Target, heme A synthase from an unclassified Candidatus Tokpelaia (possibly one domain): MSFSNKSVMVFALSYPVDVSSFPRKGFDLLLKTDAKERCKLADNHGLPSVDEFLADFRLRRWKKRGIRLQGCITASVIQKCVITAEFIENHITQTVDMIYIPQGSQLAKFFKNEGLQEILLDTKRSDRLEIFEGKEIDVGNIAEEFFELSIDPYPRKRGAFFKRR

Starting binder, an 84-residue minibinder: MDLYALADLMDDAQETGDPRLIARVRRTQVEVRAEKRRYQALVAEARERRRRGRPIDEEAAREYEVNLAMYQVADQLLDAFFRQ

Predicted complex (target, then binder):
Amino acid sequence: MSFSNKSVMVFALSYPVDVSSFPRKGFDLLLKTDAKERCKLADNHGLPSVDEFLADFRLRRWKKRGIRLQGCITASVIQKCVITAEFIENHITQTVDMIYIPQGSQLAKFFKNEGLQEILLDTKRSDRLEIFEGKEIDVGNIAEEFFELSIDPYPRKRGAFFKRR
Amino acid sequence: MDLYALADLMDDAQETGDPRLIARVRRTQVEVRAEKRRYQALVAEARERRRRGRPIDEEAAREYEVNLAMYQVADQLLDAFFRQ
Repeated sequence: MSFSNKSVMVFALSYPVDVSSFPRKGFDLLLKTDAKERCKLADNHGLPSVDEFLADFRLRRWKKRGIRLQGCITASVIQKCVITAEFIENHITQTVDMIYIPQGSQLAKFFKNEGLQEILLDTKRSDRLEIFEGKEIDVGNIAEEFFELSIDPYPRKRGAFFKRR
Repeated sequence: MDLYALADLMDDAQETGDPRLIARVRRTQVEVRAEKRRYQALVAEARERRRRGRPIDEEAAREYEVNLAMYQVADQLLDAFFRQ
């Protein structure tokens, strides 16, 4: 889904990882949030509240020039039922498995071809490849992007129905 | 064909300027061009059989199209590598 909100959104979560000094063995990262960050997450994503948010990530080198980000985002959010307008609690578990490759690499040039990108994904894994620019990958921004994709757009209280026509 | 290994080889050759790696890239280019021609012929034959209404192995034909697309991109990138 491509909503063009990037130019106006300031991410609530930020954790830049310096690619040029990336540890050879990689590292693990546990992104915790404070109340201020969770309040901004709620505001950014149109939610009454975000009560918990945690991202448990593992970053490892992928091939010579890429970085693989694997992990899980877990969150507890309050949403408004589309039928009853009552607040409901939803628990989110979102798996992340992404490969980031530098813009200047030959592999990045392959993946700018959309047809080939789909072919590679079909023949192997569900892994997604993304191209990064510059010297940093902001894994906080990434966690927030996956969080947004995981939010139920039509939350309903269990058993709630619209009247049939 | 392992596109990841090819990309790494090309990056290594470009970054180091090592003549041995550049020679390996050139040899790989020869192989890629041969495979591209082979899959071009396979795709052309399958399309001709379909056009004439003859039975074709649809799974194999799809696989030929996929491989041809792969080798076309590889050839383009290898051509660009040697033009710089």

The site combines a basic loop (the target's K63, K64 and R65) with a largely hydrophobic helical surface running from Q106 to L120. The binder meets it with helices 1 and 3. All structures and binding effects here are computed, not measured. Each round makes swaps in the template, the best design so far, and is judged against it.

Problem: In binder helix 1, D11 and D12 form salt bridges with the target's R65, and D12 also with K64. D11 hydrogen-bonds to the target's Q106 backbone too. What does D11E/D12N do?

Solution: It is predicted to diminish binding greatly, and no reliable pose emerges. Lengthening one acid and neutralizing the other may spoil their fit to the basic loop.

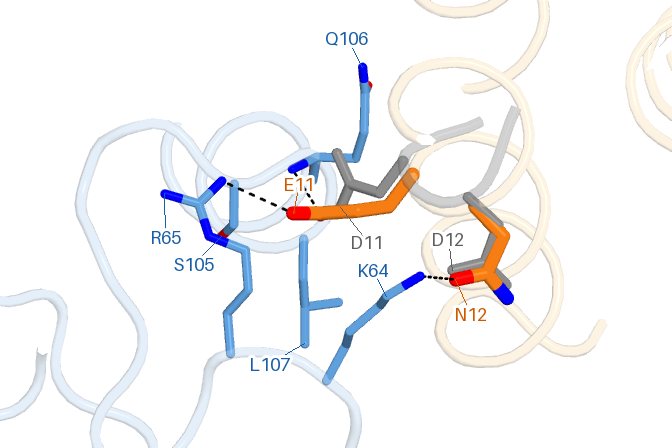
D11E/D12N near the target's K64, R65 and Q106, with old side chains gray, new ones orange and target residues blue. Each close-up shows one of several predicted models, with close polar atoms joined by dashes; the text follows the consensus of the predictions, so the two can differ.

Problem: The binder's D8 pairs with the target's R65, while M70, in helix 3, rests on the target's L116. How does D8E/M70E compare?

Solution: The predicted effect is neutral. E8 lies against the target's K63 and K64, hydrogen-bonding to the K64 backbone, while E70 only grazes L116 and R125. The binder's D11 loses its salt bridge, so gains and losses may cancel.

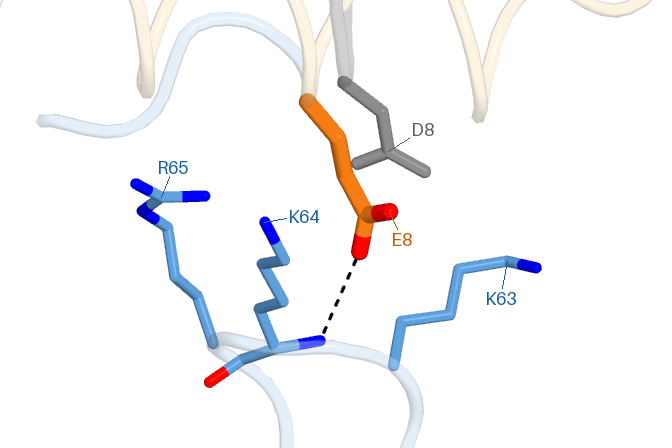
D8E beside the target's K63, K64 and R65.

Problem: The binder's V73 sits against the target's N113 and L116, and D8 still pairs with R65. What about D8E/V73N?

Solution: This outperforms in silico and becomes the template. N73 keeps both neighbors and adds a hydrogen bond to N113, while E8 merely brushes the basic loop. An amide plausibly suits this partly polar spot, though V73N is never tested alone.

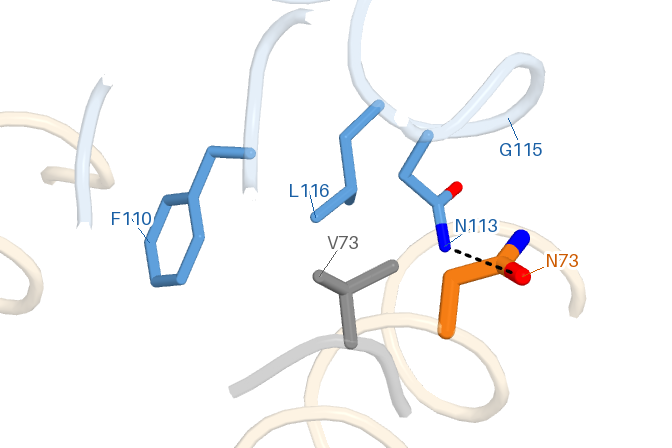
V73N among the target's F110, N113 and L116.

Problem: The binder's L3 now contacts the target's F110, L116, I119 and L120, and A7 contacts Q106, L107 and F110. What follows from enlarging both with L3Y/A7V?

Solution: The design is far inferior by the score. Y3 retains only F110 and L120, V7 loses F110, and the binder's Y4 lets go of F111 and L120. The extra bulk probably keeps helix 1 from seating closely.

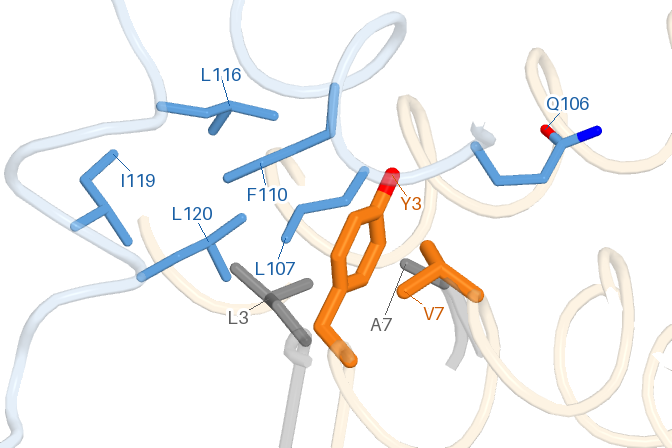
L3Y/A7V with the target's Q106, L107, F110 and L120.

Problem: Neither A69 nor A80 of the binder has a steady target contact in this template. What does A69Y/A80D change?

Solution: It is predicted to boost binding, so both swaps join D8E/V73N in the template. Y69 hydrogen-bonds to the target's N113 and covers L116 and I119. The pose shifts, bringing the binder's L3 onto L107 and F111, and Y4 to the D127 backbone. D80 finds no steady partner, which suggests, without proving, that the tyrosine is responsible.

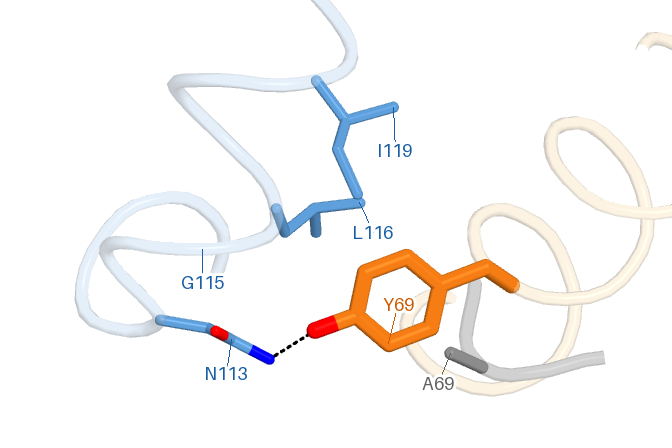
A69Y beside the target's N113, L116 and I119.

Problem: The binder's Y4 lies against the target's W62, K63 and L107 and hydrogen-bonds to D127. M70 skims F110, L116, L120 and R125. How does Y4S/M70L fare?

Solution: The predicted effect is strongly negative. S4 keeps only K63, and L70 settles on I119. Serine is probably too short to replace either the ring's packing or its hydroxyl's reach.

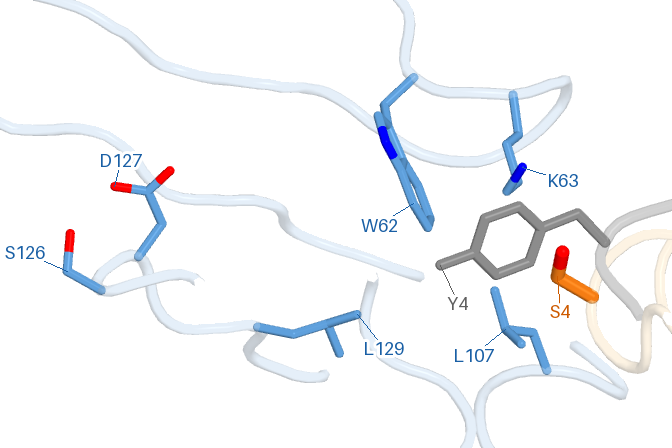
Y4S with the target's W62, K63, L107 and D127.

Problem: The binder's Y69 engages the target's N113, L116 and I119, next to the lightly touching M70. What happens with Y69W/M70V?

Solution: It underperforms badly in silico. W69 contacts only the target's G115, while V70 takes up L116 and I119. Tryptophan lacks the hydroxyl, and losing the N113 hydrogen bond may be part of the cost.

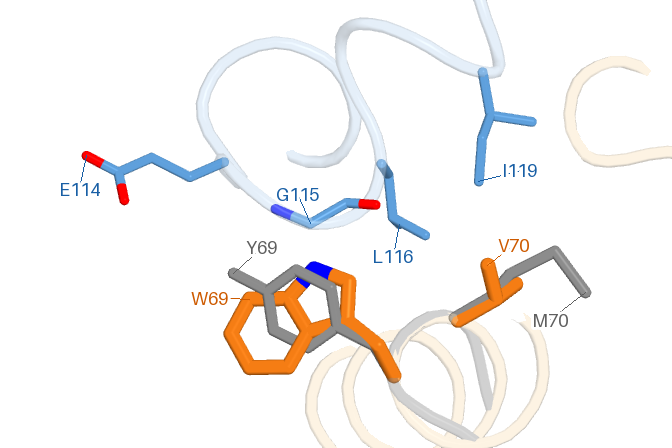
Y69W/M70V near the target's G115, L116 and I119, with the old binder overlaid on the new pose.

Problem: The binder's E8 hydrogen-bonds to the target's K64 backbone, and V66 rests against I119 and R125. What is the effect of E8D/V66R?

Solution: The pair is inferior by the score. The pose moves, and D8 gains a salt bridge with the target's K63, but R66 has no lasting contact. A long cation may fit poorly beside the target's own R125.

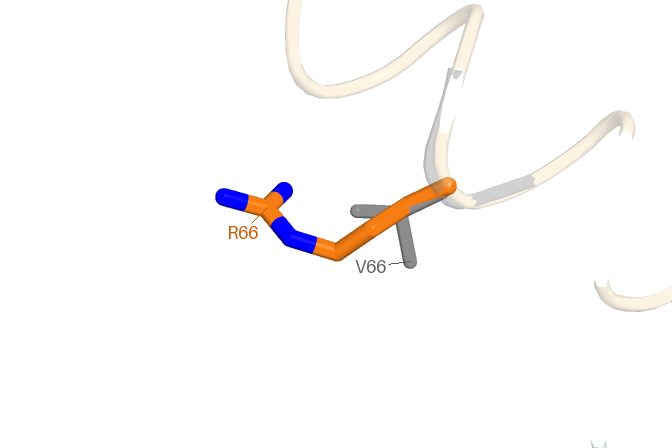
V66R, with the old binder overlaid on the new pose and no target residue near enough to draw.

Problem: The binder's L3 nestles against the target's L107, F110 and F111, and M10 against Q106. How does L3I/M10F do?

Solution: Binding is predicted to diminish sharply. I3 loses L107, while F10 still touches Q106. Side-chain shape may matter, but so small a contact change does not explain the drop.

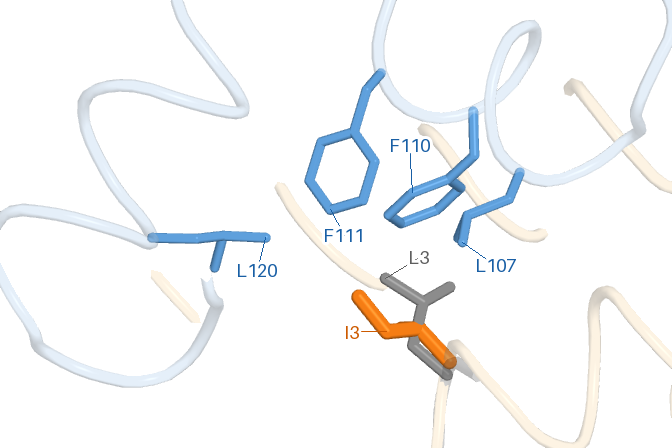
L3I among the target's L107, F110 and F111.

Problem: The binder's D11 touches the target's R65, S105 and Q106 and hydrogen-bonds to the Q106 backbone. Y69 hydrogen-bonds to N113. Where does D11S/Y69W lead?

Solution: It is far inferior by the score. S11 keeps only R65. W69 now lies across N113, G115, L116 and I119, again without the hydrogen bond. Packing alone apparently cannot replace the two lost polar links.

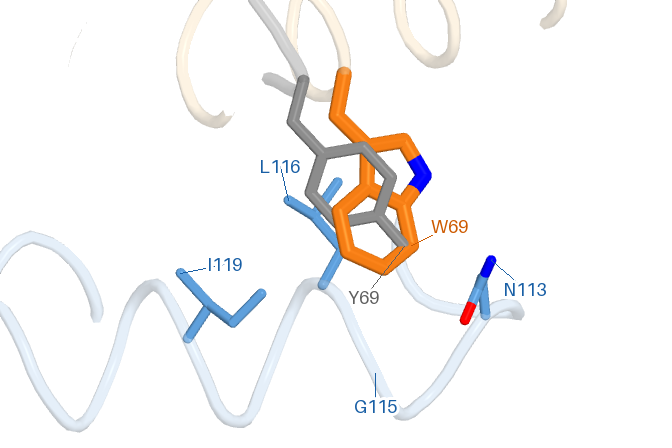
Y69W with the target's N113, G115, L116 and I119.

Problem: The binder's M10 leans on the target's Q106, and V66 on I119 and R125. What does M10K/V66I bring?

Solution: The predicted effect is heavily negative, and the pose is too uncertain to read contacts from. Added positive charge near a basic site could be responsible, as could a larger residue at 66.

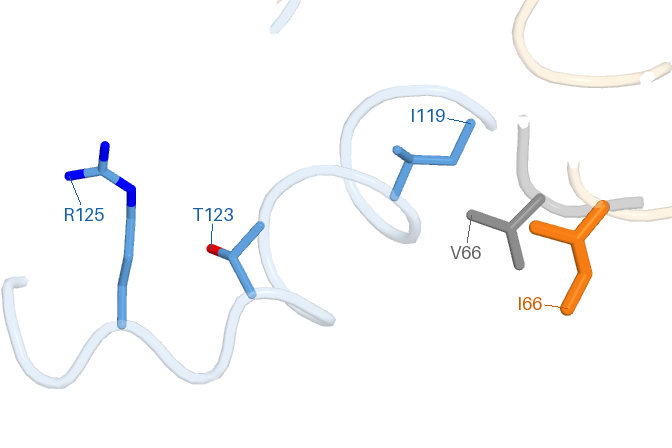
V66I near the target's I119, T123 and R125.

Problem: The binder's Y4 spans the target's W62, K63, L107 and D127, while N67 hydrogen-bonds to R125. What comes of Y4L/N67W?

Solution: This underperforms by a wide margin in silico. L4 contacts L107 and F111 but not D127, and W67 finds no steady partner. The binder's E63 also loses its salt bridge to R125. These spots seem to need polar groups.

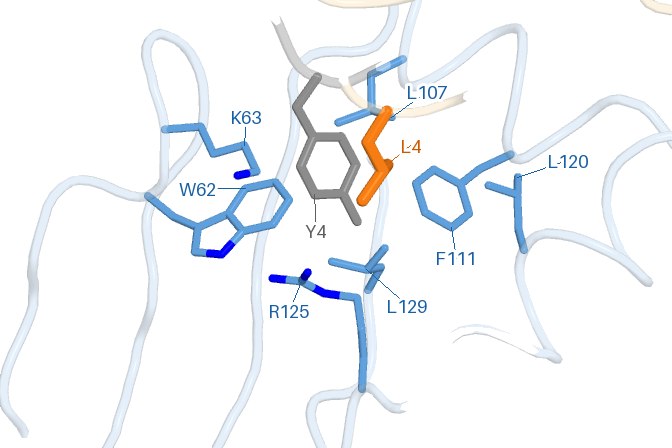
Y4L with the target's W62, L107 and F111.

Problem: The binder's D11 contacts the target's R65, S105 and Q106, and E15 forms a salt bridge with R65. How does D11S/E15K compare?

Solution: It is predicted to diminish binding severely, and no dependable pose results. Removing two acids and adding a lysine probably turns attraction to the basic loop into repulsion.

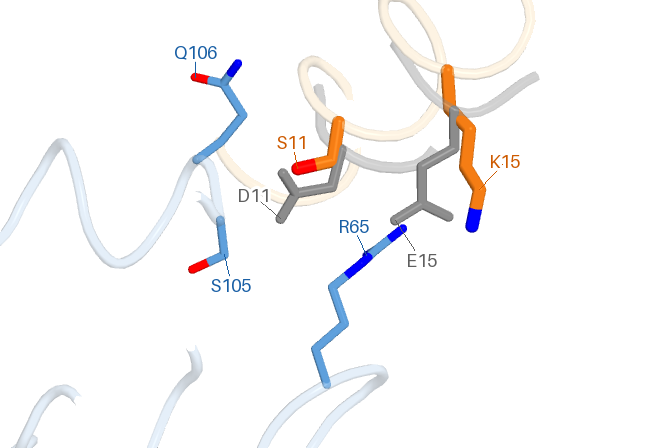
D11S/E15K beside the target's R65, S105 and Q106.

Problem: The binder's E15 pairs with the target's R65, and V66 meets I119 and R125. What about E15K/V66Q, which leaves D11 in place?

Solution: The predicted effect is strongly negative. The pose shifts, and neither new residue holds a contact. Charge reversal likely hurts, and glutamine may suit I119 less well than valine does.

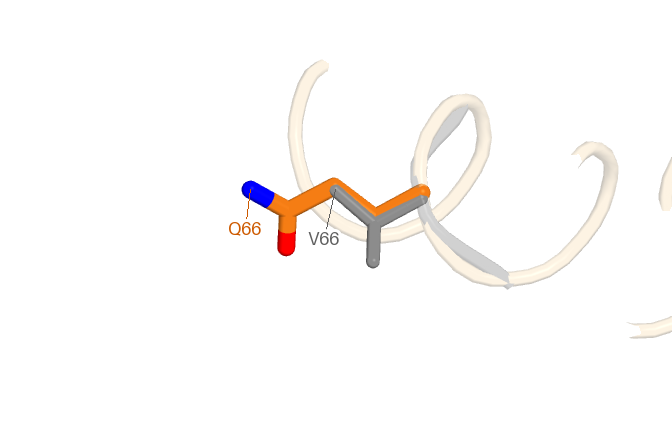
V66Q, with the old binder overlaid on the new pose and no target residue within drawing range.

Problem: The binder's E63 and N67 both hold the target's R125, through a salt bridge and a hydrogen bond respectively. What does E63A/N67I do?

Solution: It underperforms in silico. Neither replacement keeps a steady contact, presumably because nonpolar side chains offer the arginine's charged tip no partner.

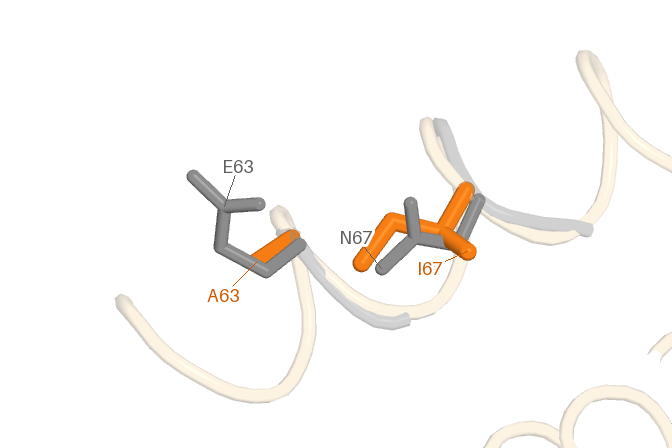
E63A/N67I, with the old binder overlaid on the new pose and no target residue close enough to show.

Problem: The binder's L3 contacts the target's L107, F110 and F111, while Y4 contacts W62, K63, L107 and D127. How does L3F/Y4F fare?

Solution: It is inferior by the score. F3 keeps only F110. F4 packs broadly, adding F111 and L120, but the D127 hydrogen bonds vanish, as do helix 3's links to R125. The hydroxyl may matter, though its loss is not isolated here.

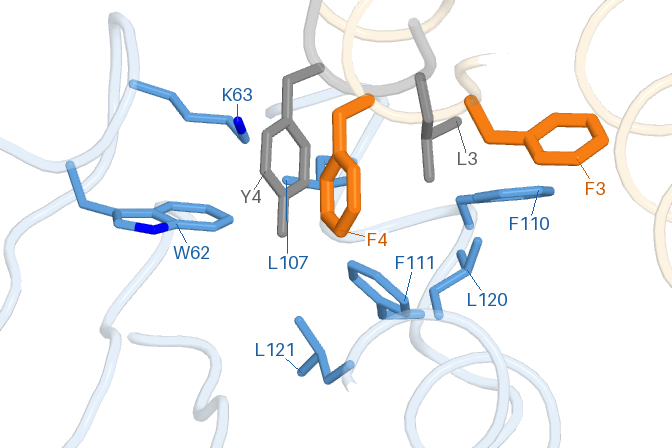
L3F/Y4F among the target's W62, L107, F110 and F111.

The best design comes from round 5 and carries D8E/A69Y/V73N/A80D. It is far superior to the start by the score, and its interface is predicted with confidence.

Final binder: MDLYALAELMDDAQETGDPRLIARVRRTQVEVRAEKRRYQALVAEARERRRRGRPIDEEAAREYEVNLYMYQNADQLLDDFFRQ

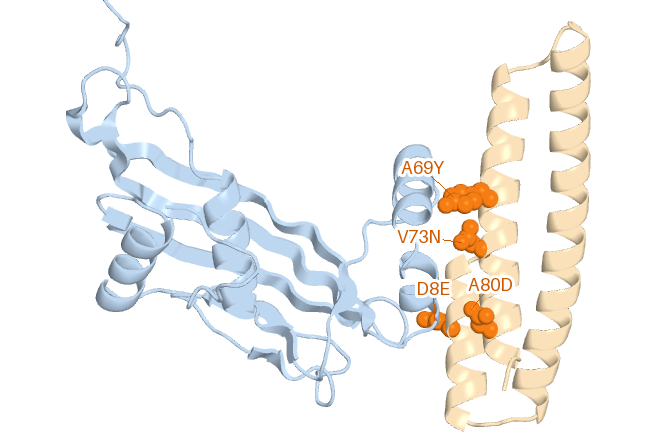
The whole final complex, with the target pale blue, the binder pale orange and the changed side chains as orange spheres.

Because the swaps come in pairs, lessons about single positions remain inferences. In binder helix 1, the predictions favor leucine at 3 against the target's L107, F110 and F111, a small residue at 7, and methionine at 10 beside Q106. At 4 they favor tyrosine, which both packs and reaches D127. Acids at 8, 11, 12 and 15 face the target's K64 and R65.

In helix 3, they favor tyrosine at 69 and asparagine at 73, each combining hydrophobic contact with a hydrogen bond to the target's N113. A compact valine at 66 meets I119, while E63 and N67 hold R125. The predictions disfavor added positive charge, extra bulk at 3 and 7, and trading hydrogen-bonding side chains for ones that only pack.